Biochemist: How does a helical minibinder grip a site where greasy proline, leucine and isoleucine side chains lie among charges of both signs? The target is a DUF6699 domain-containing protein from Suillus.

Target sequence: MTYVRYDIRKPAREGIMLTTWQQVYHIPAFVAPTYEILIISKAFPWSMVIRAPAGSVVTCGAIFEGLHEMLHKHIEDSEWAIVALDKTRREAIEKAAKARQEKDKDKRLKRIDWLGDTPMFKGLEKDEEFEKKRHLPGSDTVAETWVVRFGKP

Starting binder: GLEELLEELKEKSKKTKSAEEFFKLFKKYMNLIVNEIKNGGYSKEEVDKAFDVLFNILKEQYAKFEADDIIYAIIESLKIKKNFDEAFAKQ

This is the structural model for those sequences.
């Protein structure tokens, strides 16, 4: 996973080199059979559950497509109303959104705008300390939690 | 009860001196609050008011510390609230 270059601004089949995508999209993402994971990150405040279809395991393709789908959701007004009180963070997100909007024409803020200028997938890793820190009572319970990193191109 | 738990959180959060200290306090009270809502027979209106108080506490602490962990707490609390709203809608 960590050696795949993926620009999360694009769908996986476009943002990953085609030959790499064809080789990895169907491969199990983990050595042990894994049917459900929770993805968290230091790069954004949302958590994401990726579930394999019945009778399948989580594949590399499912992770990349899931990350893209989740990060291309709009930031909800209720989330933005609170976060926008932080002027520095608001301005960084709005700047990234303006750059993105020149290409995709969607005037609404997207979760990917939170990444600013760091849209490059940099891998999945286990980080038990961070996992324990971020776990809240009442949150989804998933046995496997992985931390995704993002960086500059 | 629910109102008492929120008032305790509010008073104790005024005394926290770091985002880390507040986040540990928040985890403790969020566990108590979630369990109280599940077990206490509260109406949707009562739960809505409780979360309004909770979000105001979180906003005040974010204004004080400007820490990413508090942003995460806010986003996750919105998700938890949505889960309760969906449960009430099924009744």

Structural biologist: It has to cover nonpolar surface without stranding charged groups away from water or a partner. Every structure and outcome here is computed, and none comes from measurement.

Biochemist: The first round combines Y to H at position 62, Y to V at position 72 and K to R at position 79. Summarise the consequence for binding.

Structural biologist: Essentially unaltered binding is predicted, so the start remains the running best. Binder position 62 loses its hydrogen bond to target D86, and position 79 its salt bridge to target D140. Valine still meets target P45 and R134, but gives up L136 and the hydrogen bond to the R134 backbone. The contacts don't explain why this costs so little.

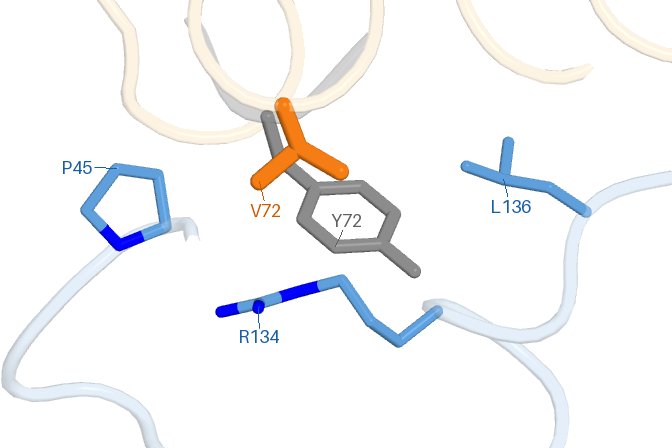
Y to V at position 72 beside target P45, R134 and L136, with the old side chain gray, the new one orange and target residues blue. The close-ups each come from a single predicted structure, whose polar contacts are dashed; a bond that most other predictions lack is treated as absent in the text.

Biochemist: Would E to D at position 76 make the binder better?

Structural biologist: Probably, yes, and it becomes the running best. In the binder's fourth helix, the shorter acid stays against target L136 and trades a hydrogen bond to S139 for a salt bridge with R134. That pairing may account for the gain, although binder D69 loses its own bridge to the same arginine.

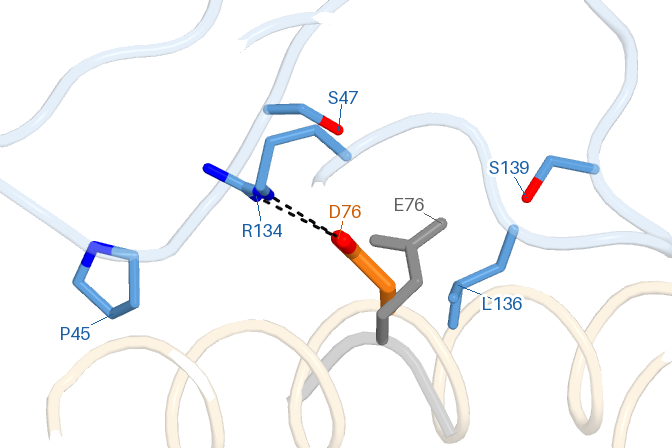
E to D at position 76, with target R134, L136 and S139.

Biochemist: Tell me if F to D at position 26, K to T at position 27 and D to Y at position 68 together compromise binding.

Structural biologist: Yes, predicted binding is severely compromised, and no reliable bound arrangement emerges. Previously, binder F26 rests on target L136, K27 hydrogen-bonds to the backbone of target K132, and D68 pairs with target R89. Each replacement removes chemistry suited to that role, but none can be blamed individually.

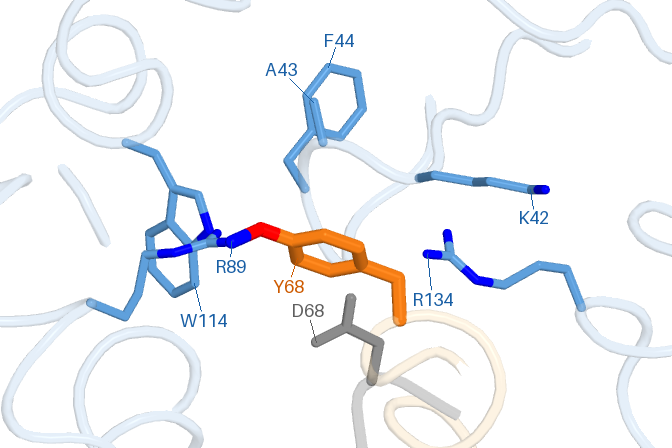
D to Y at position 68, with target K42, R89 and W114.

Biochemist: Does Y to A at position 72 help or hurt?

Structural biologist: It hurts greatly in the prediction. The tyrosine reaches from the fourth helix to target P45, F130 and R134. Alanine no longer reaches F130, and binder D76 loses its salt bridge to target R134. The ring plausibly fills space and supports the arginine in a way a methyl group cannot.

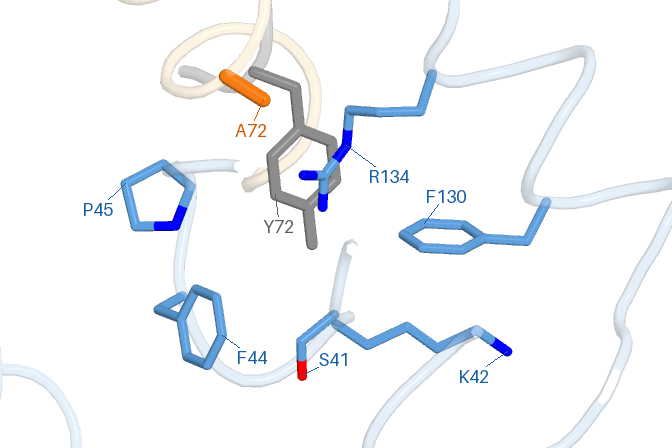
Y to A at position 72, with target P45, F130 and R134.

Biochemist: Sum up the effect of D to E at position 68.

Structural biologist: Sharply reduced binding is predicted. Aspartate, in the fourth helix, forms a salt bridge with target R89, whereas glutamate only grazes R89 and K42. Contacts along the binder's second helix also rearrange. Since the charge is unchanged, the extra methylene seems to misplace the carboxylate in this design.

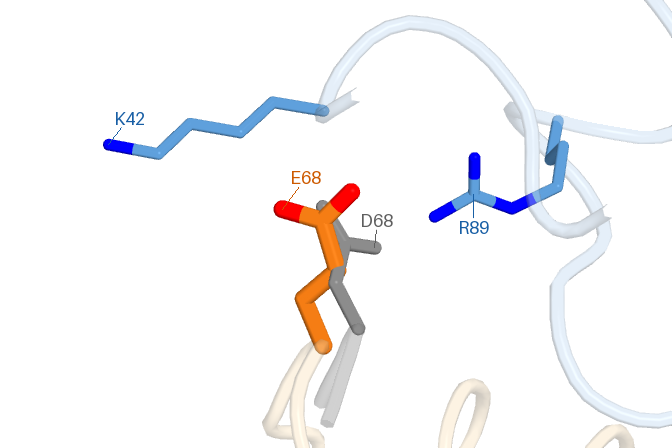
D to E at position 68, with target K42 and R89.

Biochemist: Would D to S at position 68 be an improvement?

Structural biologist: Probably not; it looks far worse. Serine is short and neutral, and makes only a glancing contact with target R89. As in the previous round, the missing salt bridge is the likely cause.

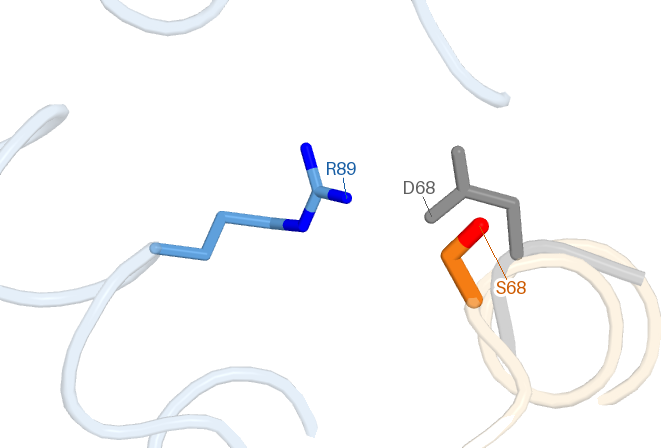
D to S at position 68, with target R89.

Biochemist: Tell me if Y to F at position 72 compromises binding.

Structural biologist: No, modelled binding is intact, though no better, so tyrosine stays. Phenylalanine keeps the contacts with target P45, F130 and R134 and adds K42. Set beside the alanine result, this suggests that the ring matters and the hydroxyl is dispensable.

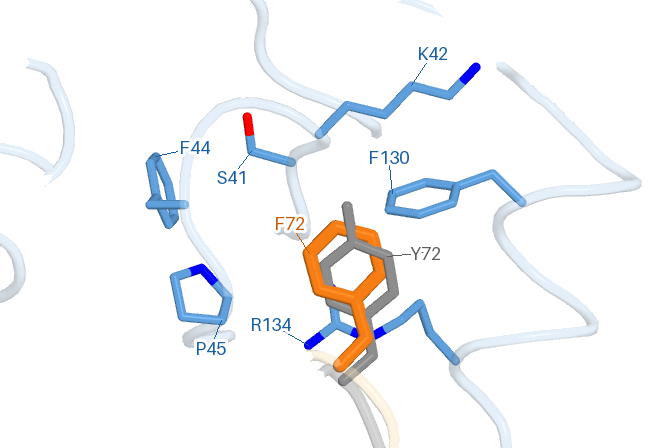
Y to F at position 72, with target K42, P45, F130 and R134.

Biochemist: Take E to L at position 66, I to L at position 71 and D to E at position 76. Does the set help or hurt?

Structural biologist: It is predicted to help, and all three enter the running best. In a binder loop, E66 sits close to another negative charge, target D86; leucine lies against that residue without the repulsion. Binder L71 keeps the isoleucine's contacts with target P45 and W114, but not R89. The restored binder E76 exchanges the salt bridge with target R134 for hydrogen bonds to S47 and S139. Relief of repulsion is an appealing explanation, but this round doesn't isolate it.

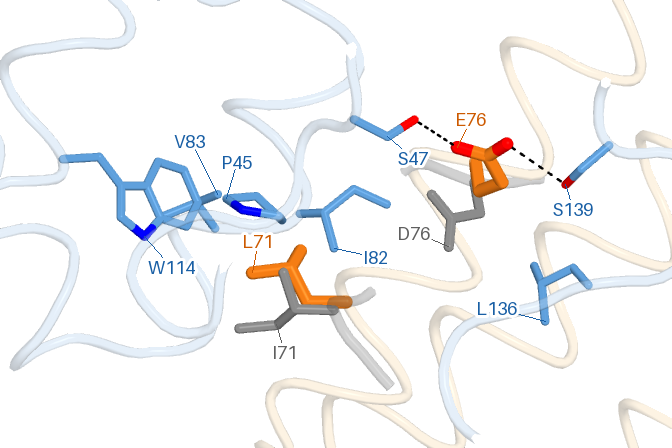
I to L at position 71 and D to E at position 76, with target P45, S47, W114 and S139.

Biochemist: What is the binding consequence of E to P at position 76?

Structural biologist: Computed binding is about the same, and glutamate stays. Proline still touches target L136 but loses the hydrogen bonds to S47 and S139, so these appear inessential. Proline usually strains a helix, and the contacts don't show why it is tolerated here.

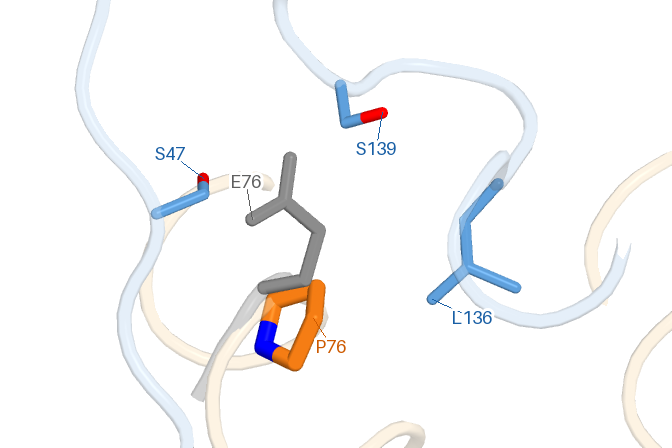
E to P at position 76, with target S47, L136 and S139.

Biochemist: Would F to Q at position 23, Y to L at position 62 and K to T at position 79 make a better binder?

Structural biologist: Probably not; it looks worse. Glutamine stays against target K133 and hydrogen-bonds to its backbone, but loses the phenylalanine's contact with L136. Leucine only brushes target I82 and L85, where tyrosine sits snugly. Threonine loses the lysine's hydrogen bond to target S47 and finds no lasting partner. The binder also shifts on the target, so the cost may be shared.

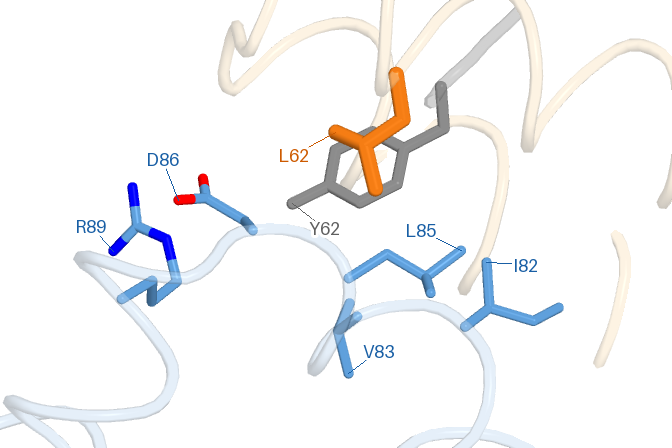
Y to L at position 62, with target I82, L85 and D86.

Biochemist: Does N to M at position 31 compromise binding?

Structural biologist: No, binding is expected to hold about level, and the running best is unchanged. Both side chains reach from the second helix to target P137, which suggests that this contact has no need of an amide.

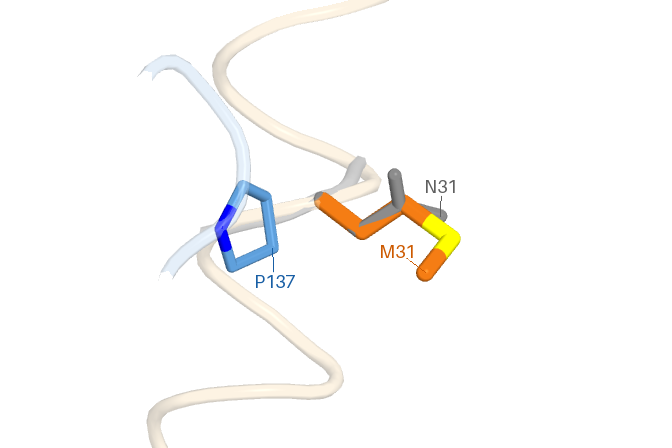
N to M at position 31, with target P137.

Biochemist: Do Y to R at position 62, Y to D at position 72 and N to L at position 83 help or hurt?

Structural biologist: They hurt badly in the prediction, leaving no dependable complex to inspect. In the running best, binder Y62 covers target I82 and L85, Y72 lies on target P45 and R134, and N83 hydrogen-bonds to target D140. Charged groups may be poor substitutes for those rings, and leucine's side chain cannot hydrogen-bond, but the effects can't be separated.

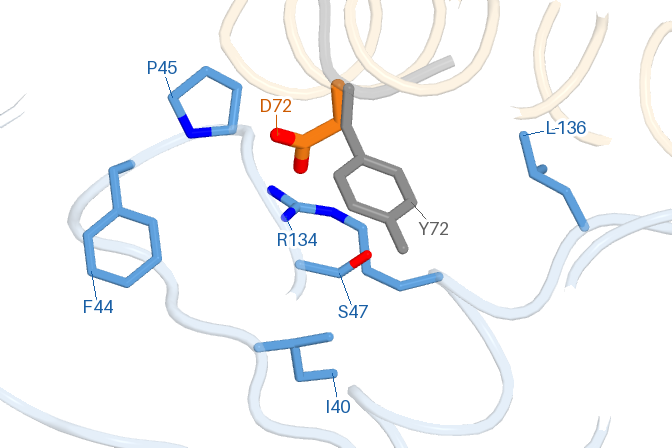
Y to D at position 72, overlaid on the earlier design's pose, with target P45, R134 and L136.

Biochemist: Summarise the result of A to W at position 63, Y to S at position 72 and I to R at position 80.

Structural biologist: Greatly reduced binding is predicted, and again the binder's placement is uncertain. Beforehand, binder A63 just skims target L85, Y72 covers target P45 and R134, and I80 leans on target G138 and S139. Losing the ring fits the alanine result, though the added bulk or charge could also contribute.

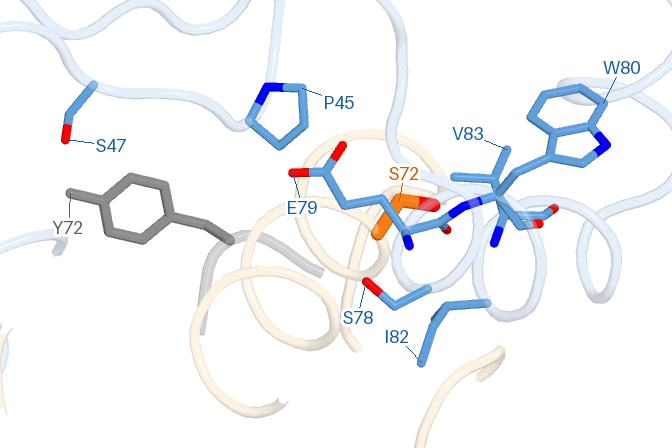
Y to S at position 72, overlaid on the earlier design's pose, with target P45, S47 and E79.

Biochemist: Would I to Y at position 74 make the binder better?

Structural biologist: Probably, yes, and it joins the running best. Like isoleucine, tyrosine extends from the fourth helix onto target I82, but it also hydrogen-bonds to the backbone of target S78. Nearby, binder Y62 regains its hydrogen bond to target D86, and binder K59 meets target L85. The benefit plausibly comes from adding a polar anchor while keeping the nonpolar contact.

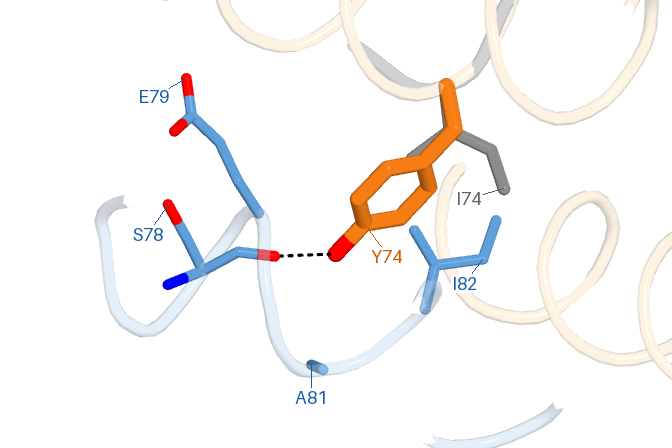
I to Y at position 74, with target S78, E79, A81 and I82.

Biochemist: Tell me if N to G at position 31 compromises binding.

Structural biologist: No, predicted binding is much the same, and asparagine stays. Glycine scarcely reaches target P137, and binder M30 loses contact with it too. Together with the methionine result, this implies that position 31 contributes little.

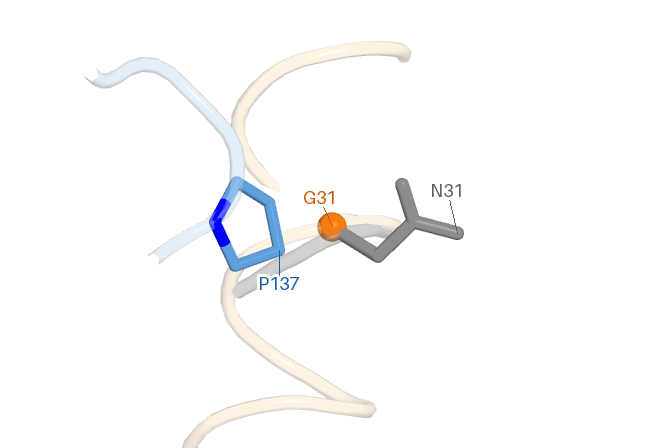
N to G at position 31, with target P137.

Biochemist: Does Y to W at position 72 help or hurt?

Structural biologist: Neither, by the prediction, so tyrosine is kept. Tryptophan holds target P45 and R134 and extends to H135 and L136. Meanwhile binder F23 loses target L136 and binder L71 loses target P45, so gains and losses may cancel.

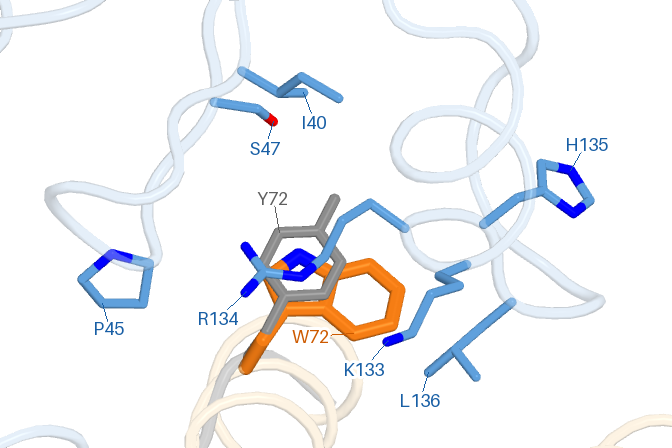
Y to W at position 72, with target P45, R134, H135 and L136.

Biochemist: Summarise the consequence of D to E at position 68 in the present running best.

Structural biologist: Essentially unaltered binding is predicted, and aspartate stays. This time glutamate preserves the salt bridge with target R89, whereas the same replacement in the fifth round loses it and fares far worse. The intervening replacements may let the longer side chain fit. In both cases the outcome follows the salt bridge.

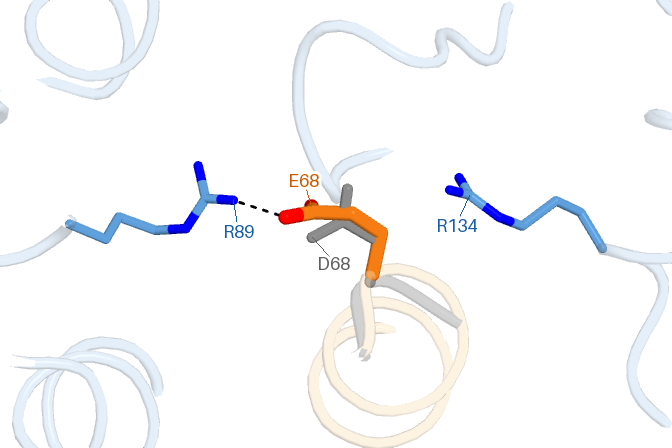
D to E at position 68, with target R89 and R134.

Biochemist: Which design ranks best overall?

Structural biologist: The one from the fourteenth round, predicted to be far better than the start. It carries E to L at position 66, I to L at position 71 and I to Y at position 74, with position 76 back at glutamate, and its interface is modelled with confidence.

Final binder: GLEELLEELKEKSKKTKSAEEFFKLFKKYMNLIVNEIKNGGYSKEEVDKAFDVLFNILKEQYAKFLADDILYAYIESLKIKKNFDEAFAKQ

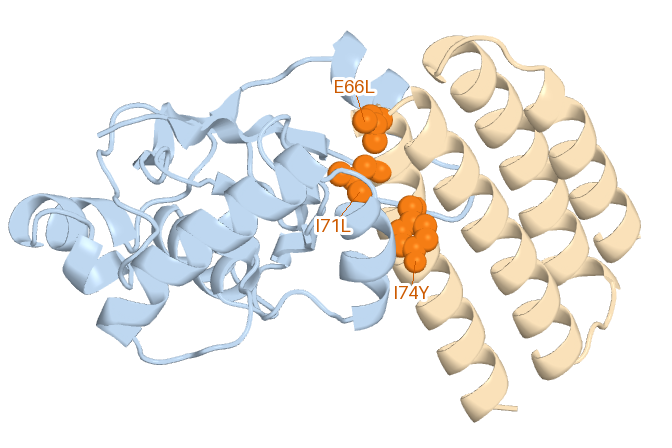
The whole final complex, with the target pale blue, the binder pale orange and side chains that differ from the start as orange spheres.

Biochemist: So what does this target want from a binder?

Structural biologist: The predictions favor an interface built on the fourth helix. Position 68 needs an acid that reaches target R89, with aspartate more dependable than glutamate. Position 72 suits an aromatic ring against target P45 and R134: tyrosine, phenylalanine and tryptophan all serve, though valine is tolerated in one combination. At position 74, tyrosine is favored over isoleucine, covering target I82 while bonding to the S78 backbone.

Support for leucines at binder positions 66 and 71 comes only from combined replacements, as does the case for keeping F23, F26 and K27 against the target's stretch around L136, and Y62 against its I82 and L85. Binder position 31 is permissive, and position 76 accepts several side chains. The predictions argue against breaking the salt bridge from position 68, shrinking position 72 to alanine and, more tentatively, putting a small polar residue there or leaving an acid beside target D86.